Nanobody variants against a PqqD family protein from Ancylomarina

The target is a PqqD family protein from Ancylomarina, possibly a single domain of it.

Target sequence: MKLKRNIAISENGFLFNPETGDSFLLNPIAREIVNFLKEGNDVADVKQLLFDRYEVDLVTLEKNLEDFLEMLQHNELLDR

The site spans a strand surface (F14 and D22 to L26), loop residues (S10 to N12, N27, V56) and a helical face that includes I29, A30, I33, N64, D67, F68 and M71.

Starting nanobody, numbered sequentially along the chain: QVQLVESGGGLVQAGGSLRLSCAASRRTDSITDMAWFRQAPGKEREFVAKIRWSSGSTTYGDSVKGRFTISRDKGKNTVYLQMDSLKPEDTAVYYCAAIERLTVYIFSAEKVYWGQGTQVTVSS

A model of the two together, with the target as the first chain:
Amino acid sequence: MKLKRNIAISENGFLFNPETGDSFLLNPIAREIVNFLKEGNDVADVKQLLFDRYEVDLVTLEKNLEDFLEMLQHNELLDR
Amino acid sequence: QVQLVESGGGLVQAGGSLRLSCAASRRTDSITDMAWFRQAPGKEREFVAKIRWSSGSTTYGDSVKGRFTISRDKGKNTVYLQMDSLKPEDTAVYYCAAIERLTVYIFSAEKVYWGQGTQVTVSS
Repeated sequence: MKLKRNIAISENGFLFNPETGDSFLLNPIAREIVNFLKEGNDVADVKQLLFDRYEVDLVTLEKNLEDFLEMLQHNELLDR
Repeated sequence: QVQLVESGGGLVQAGGSLRLSCAASRRTDSITDMAWFRQAPGKEREFVAKIRWSSGSTTYGDSVKGRFTISRDKGKNTVYLQMDSLKPEDTAVYYCAAIERLTVYIFSAEKVYWGQGTQVTVSS
């Protein structure tokens, strides 16, 4: 699972998909996930990063991460 | 898909006022907020003001608090930005935005639909 290479990400959390023309605004935590995926890290690495940095129980983290990844997939932001 | 048309931009002297309008068409229930952003040359697009469509609750960027007022007319599907006490640093293209919340808790993401933009130029 990888972020598409042509997705533009700004320092202010704006994300642009040039293939669809869609724009998105991400909070700081969501931006960290997207940047980490863009660097080639997998979902297990993302989970470890978030667990190490934030006081969120594992079940809540996994559910919210799954929802976020599904949103990325639905909006054509991920490679197959 | 929502379509947004801005109007009301122009040239104004410092200390003056302008009122921007943004008419929305094909607005859906998934659009929770309407907002204004602006972009000066060489800068990223910056948040100006947002209004929750249902409640009318408003939020402002720090640089415009006390000078700008966002409002809405639900009957006309229109959002307004009243800009008072304008400064040269307010010079930018102002964009209307419709906002659809996609994820809300830990990993917040919103889909943003943009208008074409309207130029505001504040002369000294």

The nanobody's CDR3 lies against the helices and pairs with the target's backbone at S23, L25 and N27, while framework residues F37 and W114 rest on target F14. All structures and binding effects described here are computed, and none is measured. Each variant is built on the best design so far, the incumbent, and compared with it.

Variant 1. I99L/E110Y outperforms the starting design in silico and becomes the incumbent. Both edits are in CDR3. Position 99 has no persistent target contact with either residue, and Y110 keeps the backbone hydrogen bond that glutamate made to target L25. Elsewhere, binder V112 gains packing on target F24, and framework R45 bonds to target N12. Tighter seating may explain the gain, but neither edit can be credited alone.

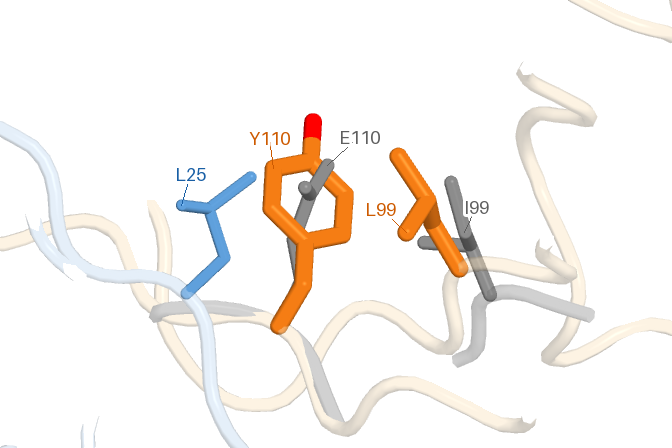
E110Y and I99L with target L25, showing old side chains in gray, new ones in orange and target residues in blue. Here and below, any dashes link polar atoms that lie close in one sampled model; the text counts only contacts that most of the models share.

Variant 2. I106L performs about level with the incumbent in silico and is not kept. Leucine retains the backbone bond to target N27 but loses isoleucine's packing on target I29, V56 and N64. That packing apparently matters little in this background.

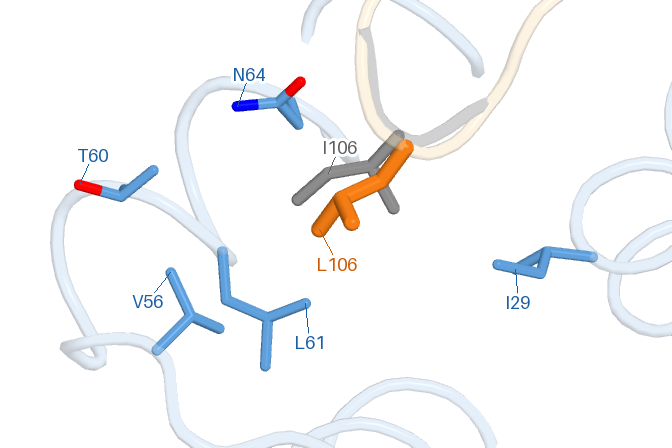
I106L with target I29, V56, T60, L61 and N64.

Variant 3. S108E outperforms the incumbent in silico and is carried forward. The backbone pairing with target N27 persists, and glutamate packs against that residue where serine offered a hydrogen bond. Binder I106 also gains a backbone bond to target N64. No salt bridge appears, so the benefit may come from how the loop settles.

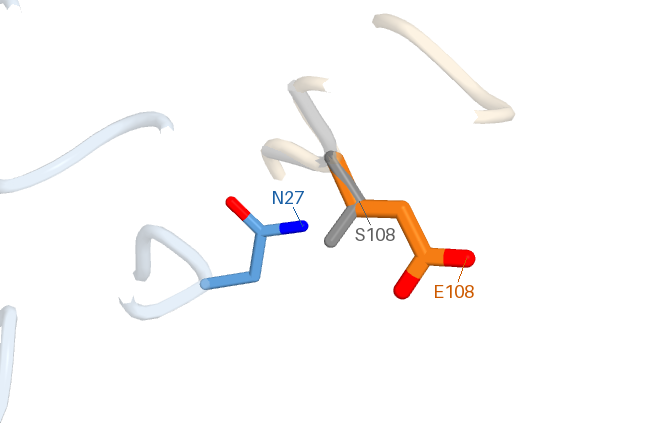
S108E with target N27.

Variant 4. Y105L/F107V/V112G underperforms by a wide margin in silico. L105 packs on target K63 and N64, where tyrosine made only glancing contact. V107 stays against target A30, I33, N64 and F68 but lacks phenylalanine's reach to I29, L50, L61 and L65. G112 keeps its backbone bond to target S23 while giving up packing on S23, F24 and L25. Glycine could also loosen the paired strand, though the three effects cannot be separated.

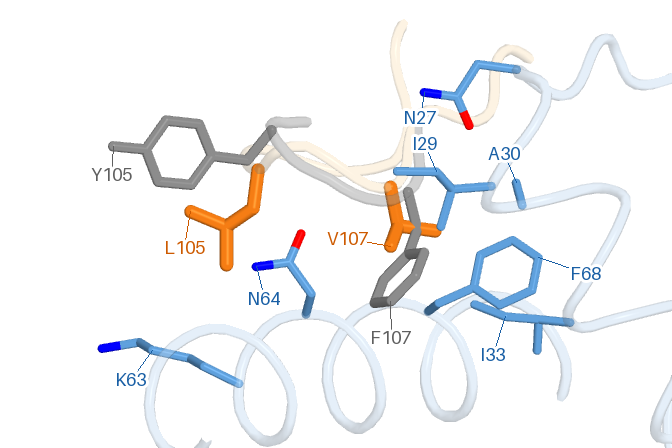
F107V and Y105L with target N27, I29, A30, I33, K63, N64 and F68.

Variant 5. With F107D/A109G, the design falls far below the incumbent in silico. Aspartate loses all of phenylalanine's packing between the target's helices and makes only a backbone bond to target N27. Position 109 contacts the target lightly before and after. A charged group is a poor match for this hydrophobic pocket and is the likelier cause, although glycine's flexibility may contribute.

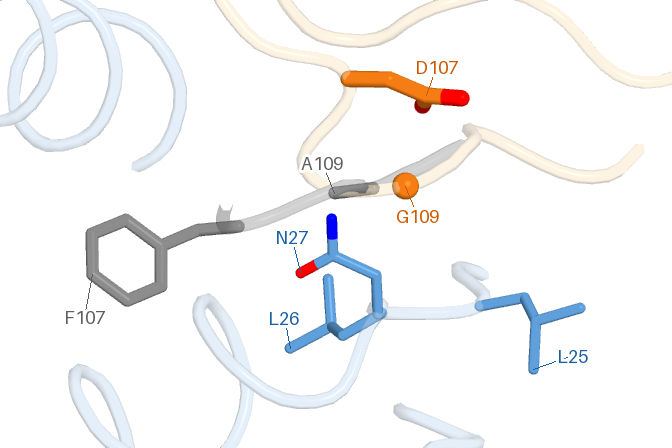
F107D and A109G with target L25, L26 and N27, the old binder laid onto the new pose.

Variant 6. V104K/I106F/F107V outperforms the incumbent in silico, and all three edits are carried forward. K104 makes a backbone bond to target D67, where valine merely brushed N64. F106 keeps isoleucine's contacts and extends to target V56. V107 again covers less of the pocket but bonds through its backbone to target N64, while binder T103 and Y105 gain packing on target F68 and K63, respectively. The loop seems to trade depth at one position for broader contact along the helix.

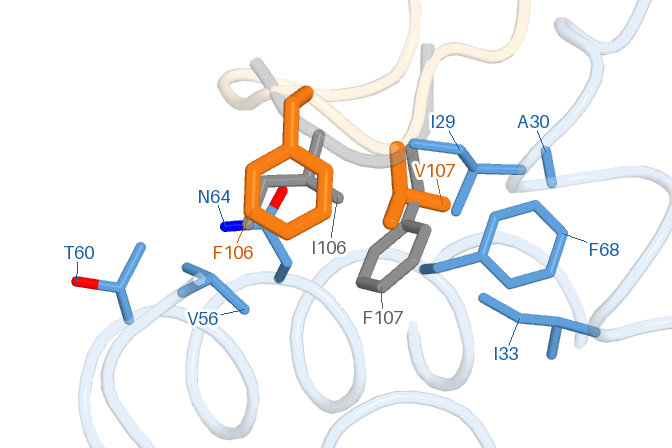
F107V and I106F with target I29, A30, I33, V56, T60, N64 and F68.

Variant 7. The reversion V107F underperforms in silico. Phenylalanine reaches target L50, L61 and L65 again, but the backbone bonds from position 107 to target N64 and from binder K104 to target D67 disappear, as does binder Y105's packing on target K63. Valine is therefore preferred in this background, probably because it lets the neighboring residues lie against the helix.

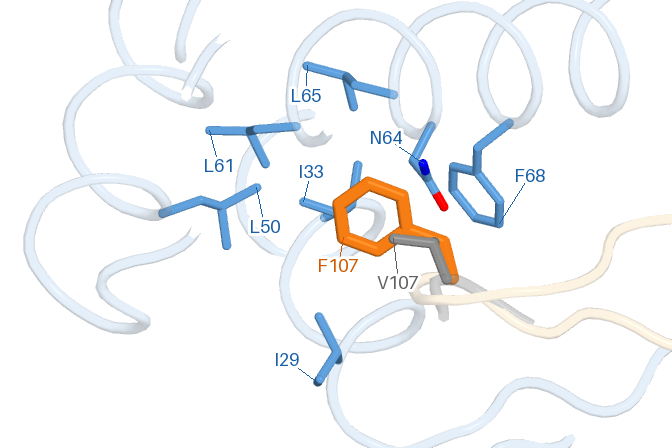
V107F with target I29, I33, L50, L61, N64, L65 and F68.

Variant 8. L102E/K104T/Y110E underperforms heavily in silico. E102 still touches target M71 but loses leucine's contact with F24, and T104 drops the bond to target D67. E110 preserves the backbone pairing with target L25. Two added acids and a lost lysine may suit a site bearing D22 and D67 poorly, but no single edit is isolated.

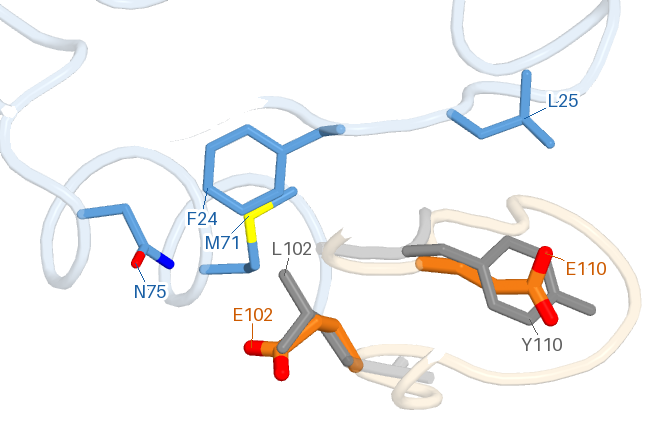
L102E and Y110E with target F24, L25, M71 and N75.

Variant 9. For T103K, the result in silico is underperformance. Lysine packs on the same target residues as threonine: D67, F68 and M71. It forms no salt bridge, and binder K104 and Y105 lose their contacts with target D67 and K63, respectively. The longer side chain may disturb its neighbors.

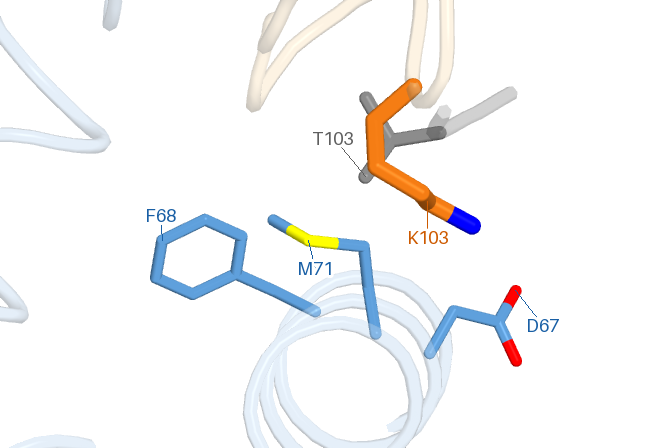
T103K with target D67, F68 and M71.

Variant 10. L102D also underperforms the incumbent in silico. Leucine lay against target F24 and M71, whereas aspartate holds no lasting contact. Binder K104 exchanges its backbone bond to target D67 for a salt bridge, which does not make up the loss. This single edit suggests that the F24/M71 patch needs a nonpolar partner.

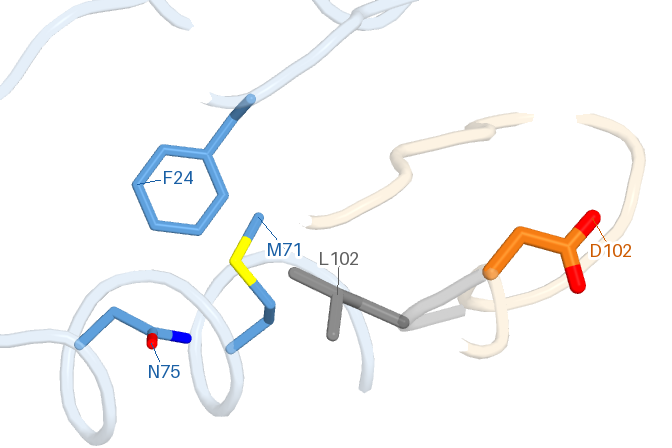
L102D with target F24, M71 and N75.

Variant 11. V112S roughly matches the incumbent in silico and is not adopted. Serine keeps the backbone pairing with target S23 and the packing on L25. It loses packing on target S23 and F24 but adds a hydrogen bond to the S23 backbone, which may compensate.

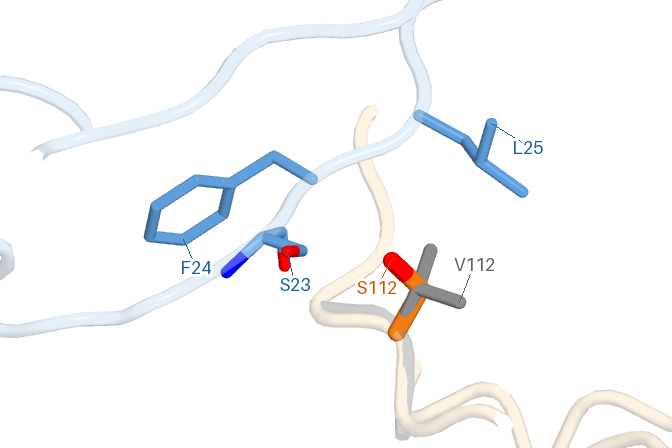
V112S with target S23, F24 and L25.

Variant 12. A109W/Y110N lands far behind the incumbent in silico. Alanine touched target F68 and M71, and tryptophan adds F24, L26, L72 and L77. N110 keeps the backbone bond to target L25. However, binder T103 loses target F68, and framework F37 loses target L25. The large ring may crowd the interface, or the loss of tyrosine may be responsible.

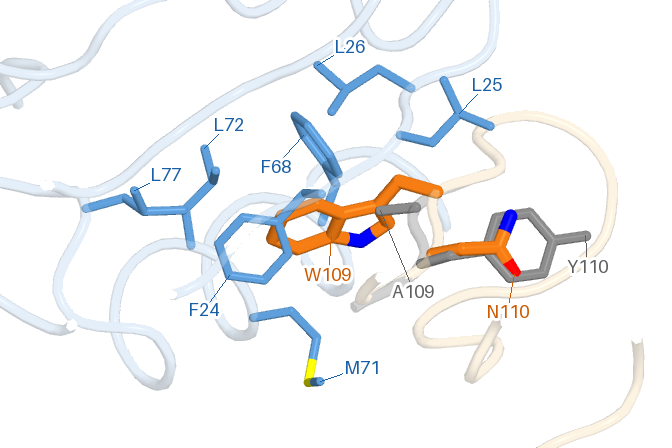
A109W and Y110N with target F24, L25, L26, F68, M71, L72 and L77.

Variant 13. T103V/K104L/Y105W underperforms in silico. V103 preserves threonine's contacts, while the backbone bond at position 104 moves from target D67 to N64. W105 only grazes target T60 and N64, where tyrosine packed on K63, N64 and D67. Looser contact with this polar stretch of helix is a plausible cause, shared among the edits.

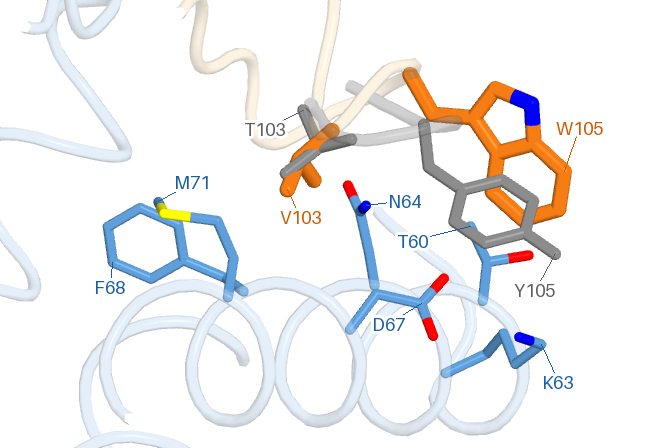
T103V and Y105W with target T60, K63, N64, D67, F68 and M71.

Variant 14. L102E/E108S/Y110E yields a design that greatly underperforms in silico. E102 still packs on target F24 and M71, S108 keeps its contacts with target N27 and adds a hydrogen bond, and E110 still pairs with target L25. These contacts do not explain the drop. Charge against a nonpolar patch and the reversal of two previously adopted edits could each contribute.

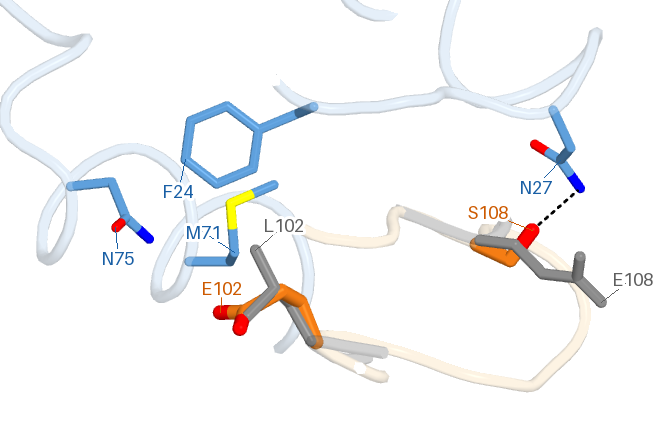
E108S and L102E with target F24, N27, M71 and N75.

Variant 15. V107I/K111F underperforms the incumbent in silico. Isoleucine adds packing on target L65 but, like phenylalanine, lacks the backbone bond to N64. F111 still lies on target D22 and F24 but cannot form lysine's salt bridge with D22. Either lost polar interaction could account for the result.

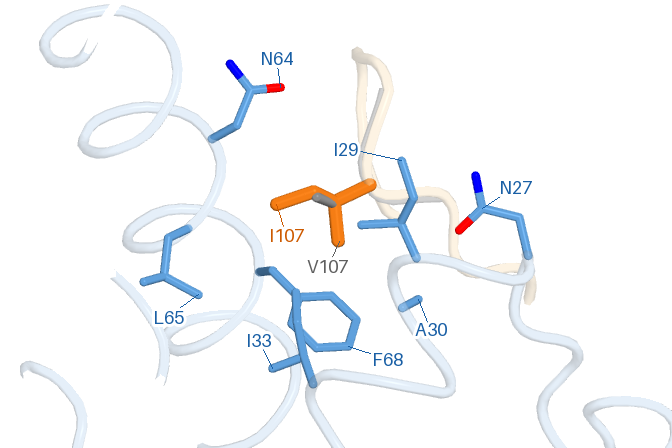
V107I with target N27, I29, A30, I33, N64, L65 and F68.

Variant 16. F106Q/E108M trails the incumbent in silico. Glutamine loses packing on target I29, V56 and T60 and the backbone bond to N27. Methionine turns toward target I29, A30, N64 and F68, while binder V107 loses A30 and I33. This suggests that M108 competes with valine for the pocket.

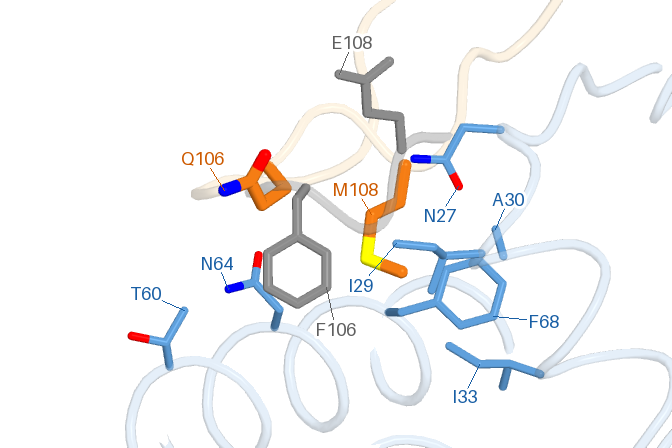
E108M and F106Q with target N27, I29, A30, I33, T60, N64 and F68.

Variant 17. F106Q/E108I/V112I comes out about even with the incumbent in silico and is not kept. Q106 gives up the ring's packing but retains both backbone bonds and adds a hydrogen bond to target N64. I108 reproduces glutamate's contacts with target N27, and I112 extends to target F14. Gains and losses may cancel, but neither the ring at 106 nor the charge at 108 appears indispensable.

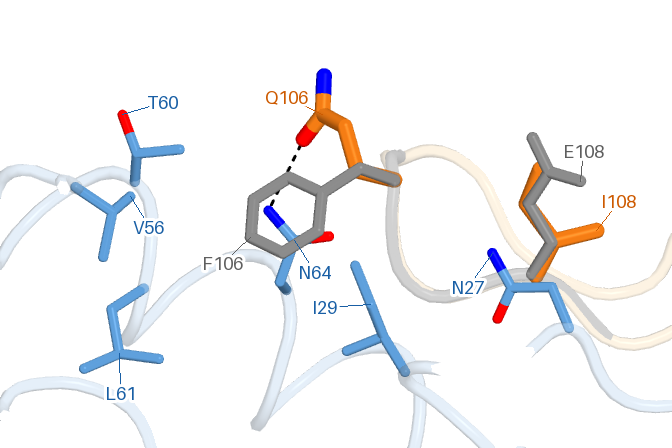
F106Q and E108I with target N27, I29, V56, T60, L61 and N64.

The best design overall is variant 6, which carries I99L/V104K/I106F/F107V/S108E/E110Y. It far outperforms the start in silico, and its interface is predicted with confidence.

Final sequence: QVQLVESGGGLVQAGGSLRLSCAASRRTDSITDMAWFRQAPGKEREFVAKIRWSSGSTTYGDSVKGRFTISRDKGKNTVYLQMDSLKPEDTAVYYCAALERLTKYFVEAYKVYWGQGTQVTVSS

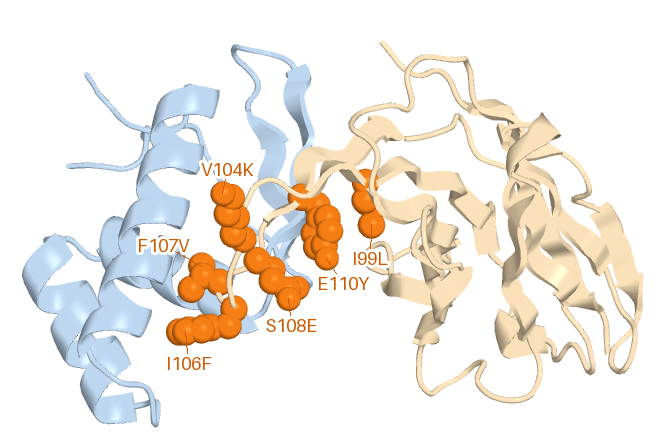
The whole final complex, with the target in pale blue, the binder in pale orange and side chains that differ from the start as orange spheres.

The predictions favor a CDR3 whose backbone pairs with target N27, L25 and S23 through binder positions 108, 110 and 112, with framework F37 and W114 covering target F14. Position 108 does better with glutamate than serine, and 112 tolerates serine as well as valine. Tyrosine at 110 is present in every improved design, though never tested alone.

Against the target's nonpolar surfaces, the predictions favor leucine at binder position 102, on F24 and M71, and a compact valine at 107, on A30, I33 and F68. In the best design, binder T103, K104, Y105 and F106 follow the helix bearing target N64 and D67, with position 106 fairly tolerant, and binder K111 forms a salt bridge with target D22.

They disfavor acids at 102, lysine at 103 and phenylalanine at 107 in the final loop. Aspartate at 107, glycine at 109 or 112, tryptophan at 109 and loss of K111 also warrant caution, although each is seen only alongside other edits. Additional contacts at one position often fail to improve predicted binding when neighboring residues lose theirs.